# Substitutions in a minibinder against integration host factor

The target was integration host factor from Actinomycetota.

Target sequence: MSTPSLTELRDDIARLCDDVSSGRVAIQAVFDAVDDESAPLCNNYVYVVKLIERLPNVGKVKARRILSDMSLTERSHLSDLTPEQRSLIIEQVTRS

Starting minibinder: NNSAGESISEEEIAEYFRELERRLRAVIKAHERLRRGEAGAEEFLRELEAAIRLAVELWDRLDRAGRLARYMERILEIVLYADNLWDA

The two are predicted to dock like this:
């Protein structure tokens, strides 16, 4: 398996974020794939805040509040989250 | 001694990272000026492009030298931070 280019990784991250914000990919599916060895490499590096801030019931302010309440930051990666943190975030972003 | 385009010294790698950090600071400064209305988006995008180009160059050299795995996360941290400033 060859190492991707930096350009490819940047493009993959942008596409992932667009797919989640548009609803083409469910945020739950992205979070569930973190433990999957077959998941795309870009999933290790995407910022959690960028995945959730464009969700309809979230927005930029709530996204940052959710993360700060867990002592996370705008630079926390999806792969840095514990399973418990991932579950809590999913609860927050999927409730009305 | 010899120096081929396919090898890269630890000192040269350190110089790349120092320059990348300088480029990141320039991107941050351009972003702040853009947010304050003191500059246009063109300046920010120009600085961002410069930082990305340098990062791509280092990435490719490290990959050809078989050393990318050790530095990959450091490069990504700089690049992704800079990329995500655009959305503010």
């Amino acid at each position: 398996m060859s190492t991707p280019s930096l350009t490819e990784l940047r493009d993959d991250i942008a596409r992932l974020c667009d797919d989640v914000s548009s609803g083409r990919v469910a945020i739950q599916a992205v979070f569930d794939a973190v433990d999957d060895e077959s998941a795309p490499l870009c999933n290790n590096y995407v910022y959690v805040v960028k995945l959730i801030e464009r969700l309809p019931n979230v927005g930029k302010v709530k996204a940052r509040r959710i993360l700060s309440d867990m002592s996370l930051t705008e630079r926390s990666h999806l792969s840095d989250l514990t399973p418990e943190q991932r579950s809590l975030i999913i609860e927050q972003v999927t409730r009305s | 001694n010899n120096s081929a385009g396919e090898s890269i010294s630890e000192e040269e790698i350190a110089e790349y990272f120092r320059e990348l950090e300088r480029r990141l600071r320039a991107v941050i400064k351009a972003h702040e000026r853009l947010r304050r209305g003191e500059a246009g988006a063109e300046e920010f995008l120009r600085e961002l492009e410069a930082a990305i180009r340098l990062a791509v160059e280092l990435w490719d050299r490290l990959d050809r030298a078989g050393r990318l795995a050790r530095y990959m996360e450091r490069i990504l941290e700089i690049v992704l931070y800079a990329d995500n400033l655009w959305d503010a």

All structures and effects on binding described here came from computation, and none was measured.

Step 1. L68Q with E73M came out behind the starting design in the prediction. In the binder's third helix, Q68 kept the leucine's contact with target T3 and added a hydrogen bond, while M73 lay against target Y45 as the glutamate had. However, binder L76, V79 and L80 lost touch with target L9, L6 and I13, respectively, which may have outweighed the new bond. The starting design remained the template, the best design so far.

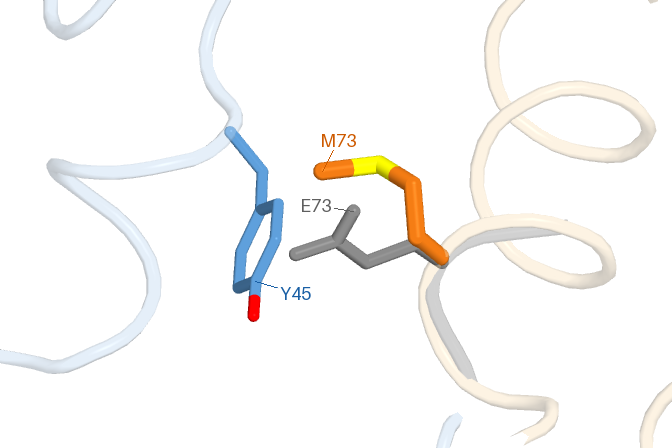
E73M beside target Y45, with the old side chain in gray, the new one in orange and target residues in blue. Only one of the repeated predictions is pictured each time, with dashes for its possible hydrogen bonds; the discussion ignores those that don't recur across predictions.

Step 2. L80A was expected to reduce affinity and was not kept. The leucine, in the third helix, had rested against target I13 and Y45, whereas alanine touched only target Y47. Binder V79 also left target L6, and binder Y81 lost its backbone hydrogen bond to target Y47. The small side chain probably supported this arrangement less well.

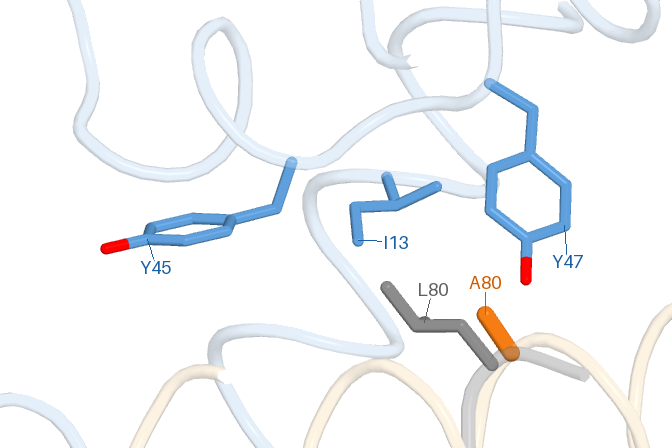
L80A with target I13, Y45 and Y47.

Step 3. With M72R and Y81L, both in the third helix, predicted binding was reduced. R72 preserved the methionine's contact with target Y45 and added a hydrogen bond to it. L81 still met target R75, but the backbone hydrogen bond to target Y47 was gone. Either substitution could have been responsible, and neither was retained.

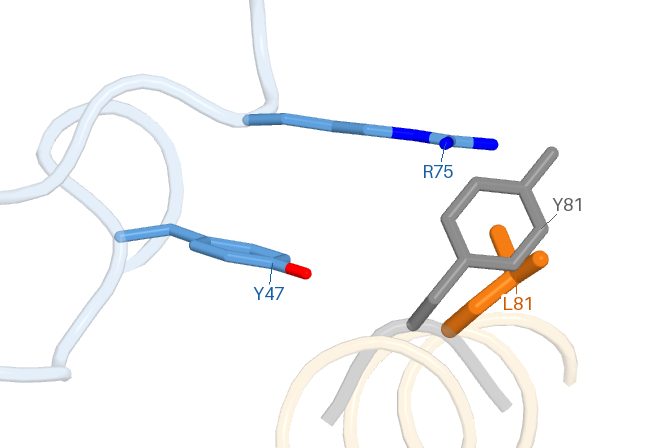
Y81L with target Y47 and R75.

Step 4. W59I with L80F came out far behind in the prediction and was dropped. In the template, W59 of the second helix hydrogen-bonded to the backbone of target P4 and covered S5, L6 and L9, while binder L80 met target I13 and Y45. The variant could not be placed reliably on the target, so its contacts could not explain the result.

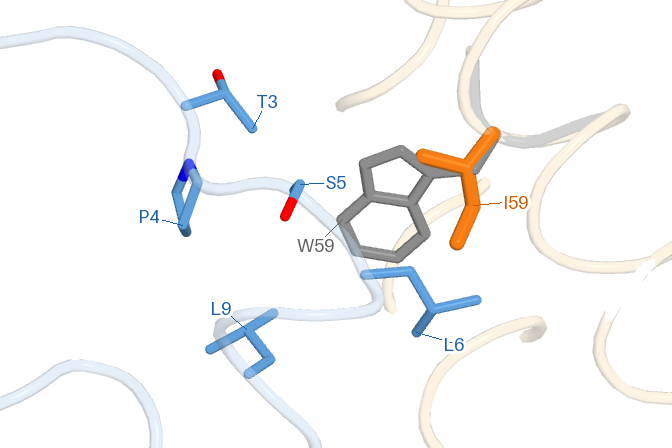
W59I, laid onto the template's pose, with target T3, P4, S5, L6 and L9.

Step 5. L80K was expected to give a much weaker binder and was discarded. Lysine gave up the leucine's nonpolar contacts with target I13 and Y45, instead touching target Y47 and hydrogen-bonding to H77 and the Y45 backbone. Binder Y81 again lost its bond to target Y47. The new bonds probably did not repay the cost of putting a charge in this largely hydrophobic site.

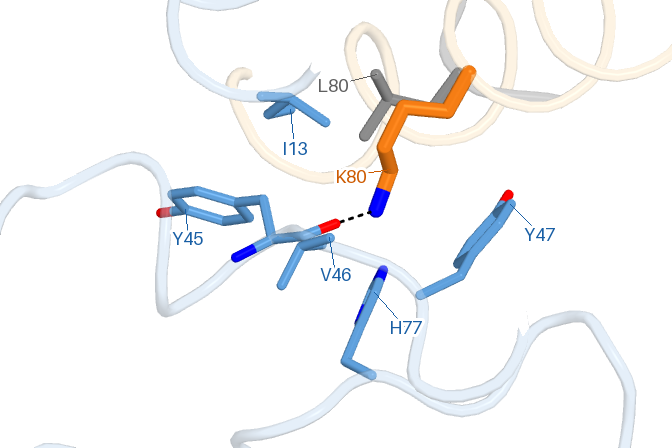
L80K with target I13, Y45, V46, Y47 and H77.

Step 6. M72D with Y81K reduced predicted binding, so the template stood. The short aspartate hardly reached target Y45. K81 lost the tyrosine's bond to target Y47 and brought a positive charge close to target R75, a likely source of repulsion. Binder L76 replaced V79 against target L6, and binder N84 left target Y47.

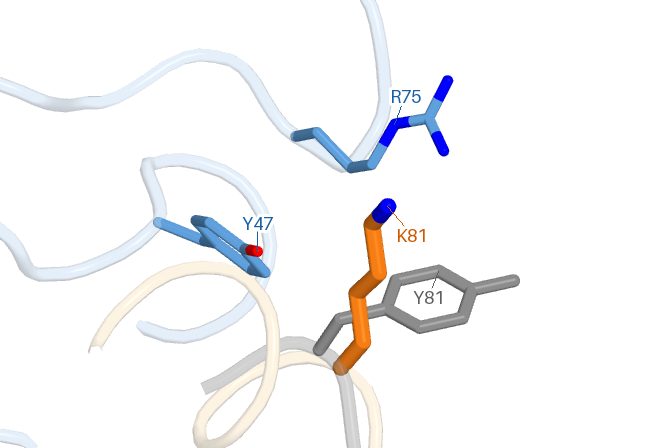
Y81K with target Y47 and R75.

Step 7. W59I alone came out far behind in the prediction and was set aside. As in step 4, no trustworthy model of the complex emerged. This substitution was therefore sufficient for a large loss, and the effect of L80F remained unknown. Isoleucine is hydrophobic, but it lacks the broad ring and NH donor that presumably suited tryptophan to the target's N-terminal segment.

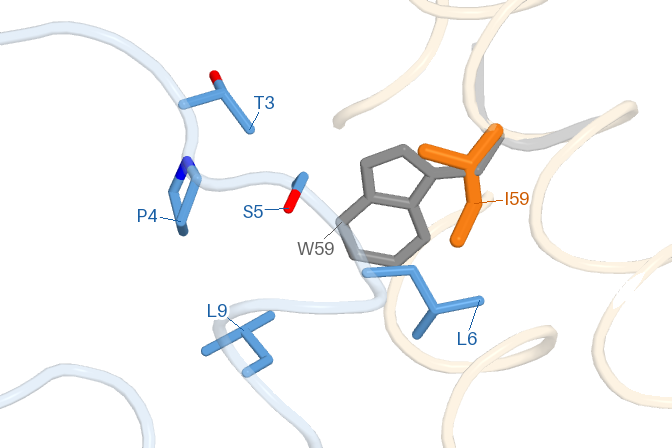
W59I as a single substitution, laid onto the template's pose, with target T3, P4, S5, L6 and L9.

Step 8. W59A was expected to reduce affinity greatly and was not adopted. Alanine touched only target L6, losing the bond to P4 and the contacts with S5 and L9. The surroundings rearranged: binder M72 reached target L9, binder I75 and L76 replaced V56 and V79 against target L6, and binder L80 left target Y45. This repacking apparently could not substitute for the tryptophan.

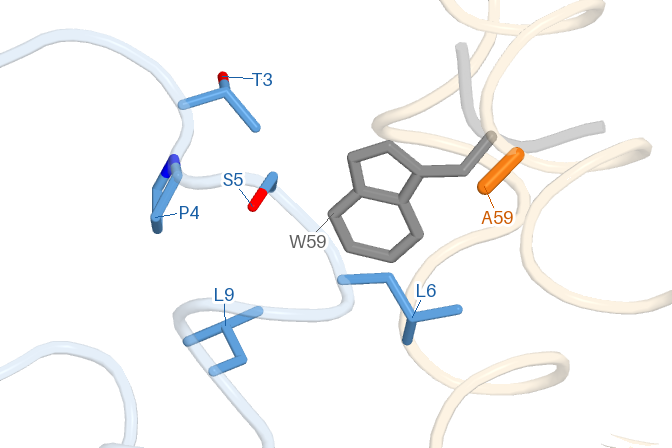
W59A with target T3, P4, S5, L6 and L9.

Step 9. L76M with N84Y, both in the third helix, improved predicted binding. Methionine preserved the leucine's contacts with target L9 and Y45. Tyrosine kept the asparagine's contacts with target Y47 and K50, extended to E74, and hydrogen-bonded to R64 and E74. A long aromatic side chain with a polar tip plausibly suited this mixed surface, although neither substitution was tested alone. The pair entered the template.

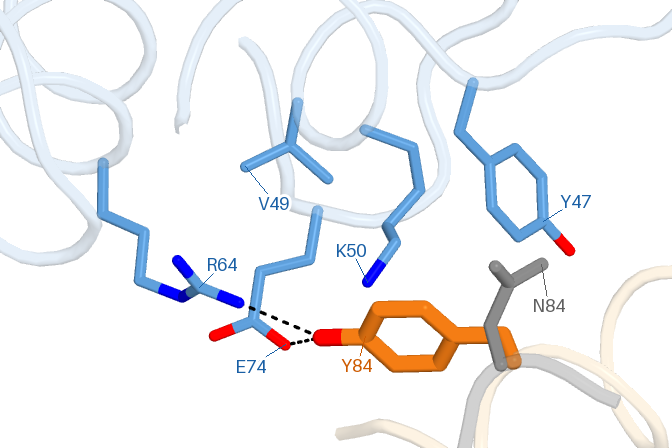
N84Y with target Y47, V49, K50, R64 and E74.

Step 10. A55L, in the second helix, came out behind the new template in the prediction and was not kept. Leucine, like alanine, only grazed target L6. The extra bulk added no firm contact, but the contacts did not explain why it was a disadvantage.

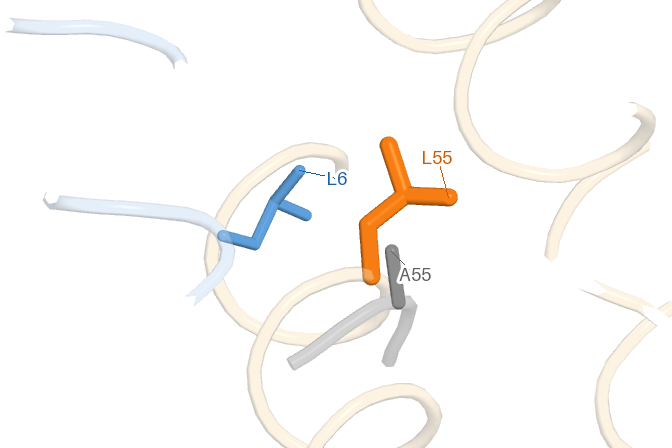
A55L beside target L6.

Step 11. For Y81D with Y84K, predicted binding was sharply reduced. D81 formed a salt bridge with target R75 and a hydrogen bond to Y47. K84 stayed against target Y47 and formed a salt bridge with E74, but lost the tyrosine's contact with K50 and its bond to R64. Even the end of a like-charge approach between binder D87 and target E53 did not compensate. Charge pairing seemingly could not replace the aromatic rings, and the template kept both tyrosines.

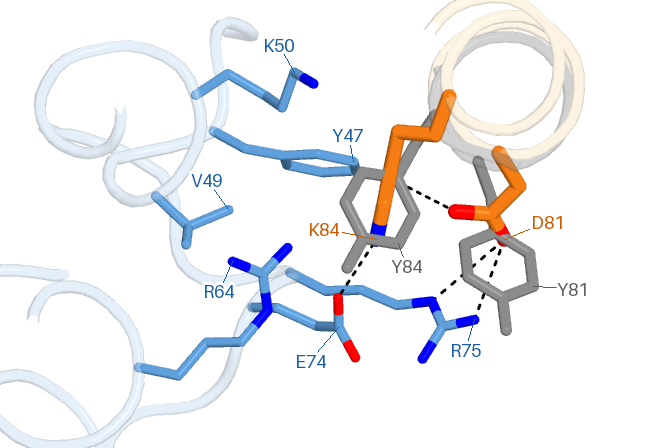
Y84K and Y81D with target Y47, V49, K50, R64, E74 and R75.

Step 12. L48H, in the second helix, was expected to enhance affinity. The leucine had made no consistent contact with the target, and histidine only brushed target R10. So marginal a contact did not account for the gain, which may have been indirect. H48 joined M76 and Y84 in the template.

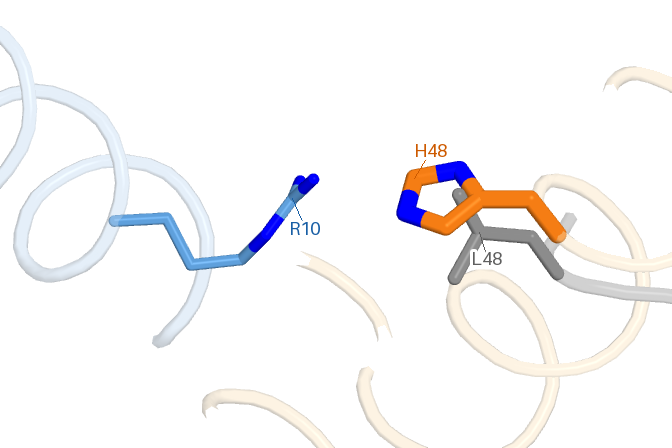
L48H beside target R10.

Step 13. L68V with D83A was expected to make a much weaker binder and was dropped. Valine still touched target T3, but alanine lost the aspartate's salt bridge from the third helix to target R10. Binder V56 also left target L6, and binder E77 lost a hydrogen bond to target H77. The missing salt bridge was the likeliest cause, though D83A was not isolated.

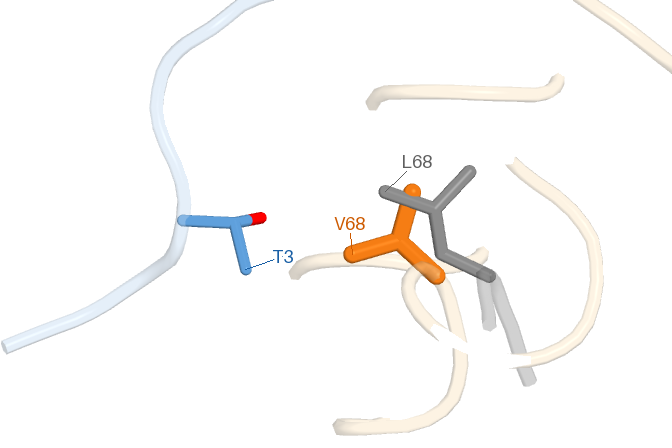
L68V beside target T3.

Step 14. A55M with E77N came out behind in the prediction, leaving the template as it was. M55 remained at the fringe of target L6. In this template, E77 of the third helix formed a salt bridge with target R75 and a hydrogen bond to target H77. Neutral asparagine kept only the hydrogen bond, and binder V79 lost target L6. Either substitution may have contributed.

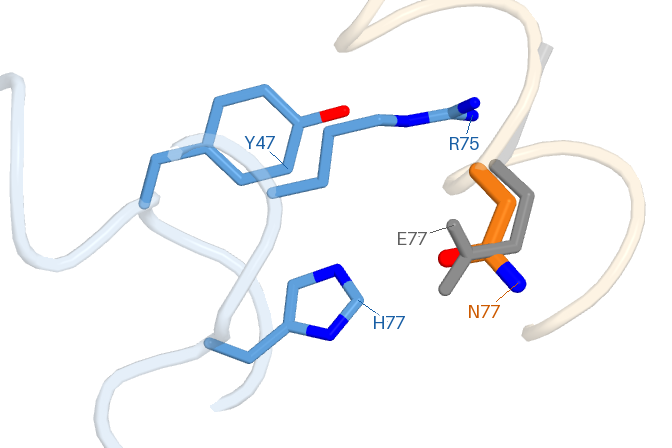
E77N with target Y47, R75 and H77.

Step 15. A55I with E77D greatly reduced predicted binding and was not carried forward. Isoleucine made real contact with target L6, but binder V79 lost its own. Aspartate preserved the negative charge yet, being shorter than glutamate, scarcely reached target R75 and H77. Reach may thus have mattered as well as charge, although bulk at binder position 55 could also have been costly.

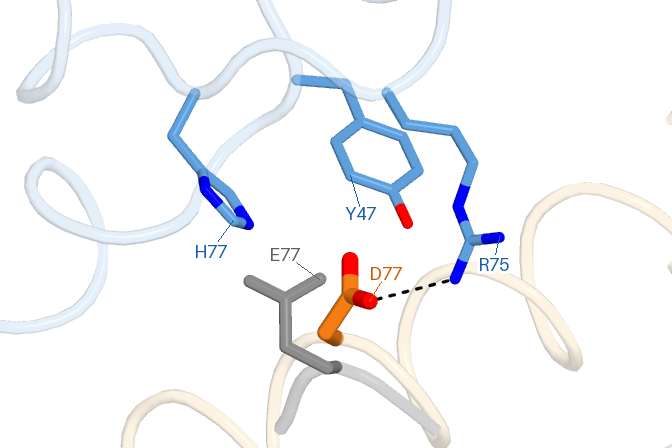
E77D with target Y47, R75 and H77.

Step 16. M72F with L80P came out far behind in the prediction and was discarded. In the template, binder M72 lay against target Y45, and binder L80 now met target Y45 and Y47 rather than I13. The variant had no dependable binding arrangement. Proline lacks a backbone NH and may have disrupted the third helix, but its effect could not be separated from that of M72F.

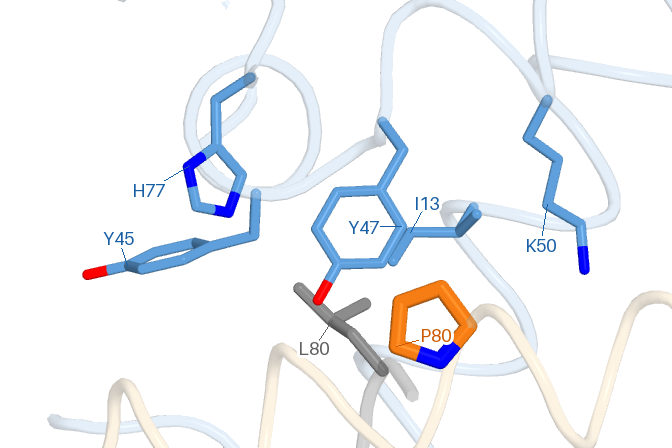
L80P with target I13, Y45, Y47, K50 and H77.

Step 17. L80A, repeated on the current template, left predicted binding essentially unchanged, and leucine was retained. Alanine kept contact with target Y47 but not Y45, and binder E77 lost its bonds to target R75 and H77. The contacts did not explain why these losses were tolerated. Unlike in step 2, the leucine had no contact with target I13 to lose, and binder Y84 may have helped hold this region.

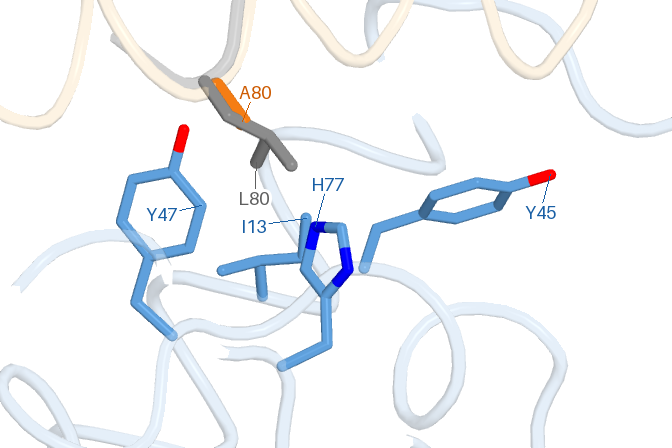
L80A with target I13, Y45, Y47 and H77.

Step 18. E77Q was expected to reduce affinity and was not kept. Glutamine has the length of glutamate without its charge, and it only skimmed target Y47, R75 and H77, losing the salt bridge and hydrogen bond. This suggested that the acid was useful, although step 17 had shown that those bonds could disappear without a clear penalty.

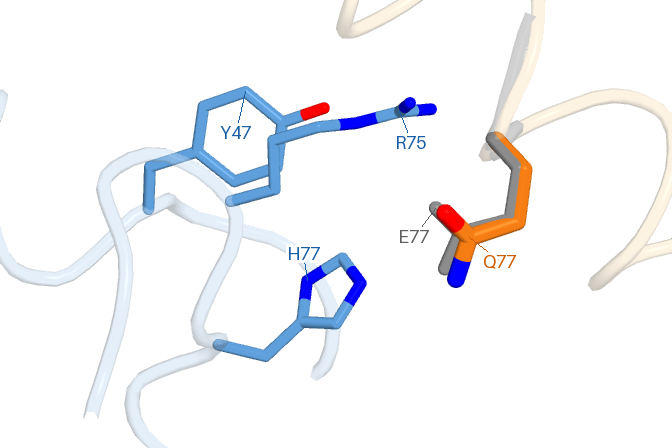
E77Q with target Y47, R75 and H77.

The best design was the template from step 12, carrying L48H, L76M and N84Y. It came out ahead of the starting design in the prediction, with a confidently modelled interface.

Final sequence: NNSAGESISEEEIAEYFRELERRLRAVIKAHERLRRGEAGAEEFLREHEAAIRLAVELWDRLDRAGRLARYMERIMEIVLYADYLWDA

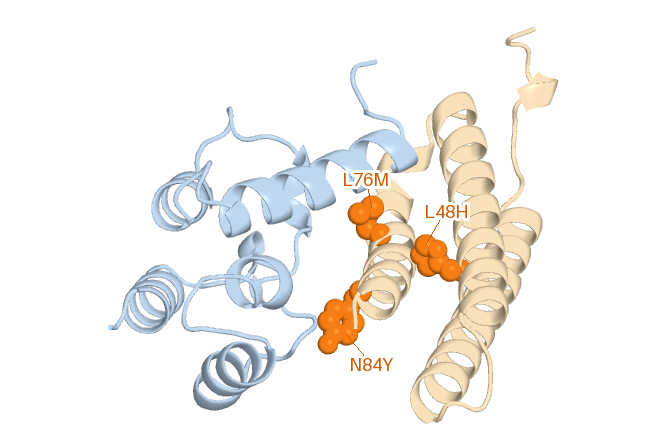
The final complex, with the target in pale blue, the binder in pale orange and side chains that differ from the start as orange spheres.

Overall, the predictions favored nonpolar cover for target L6, L9 and Y45. Binder W59 had the clearest support, with a large ring that also bonded to the target's P4 backbone, and it was flanked by V56, M72, M76 and V79. At binder position 80 they favored leucine, with alanine tolerated only in the later template. Around that core, they favored binder Y81 near target Y47 and R75, and binder Y84 reaching target R64 and E74, though both were tested only in paired substitutions. Acids faced the target's basic residues: binder E77 at R75, D83 at R10 and the untested D87 at K50. Binder H48 was preferred to leucine for unclear reasons.

The predictions argued against shrinking binder W59, enlarging A55, placing lysine or probably proline at position 80, removing the acids at 77 or 83, and exchanging the tyrosines for charged residues. New hydrogen bonds and salt bridges did not secure a predicted gain when existing packing was lost.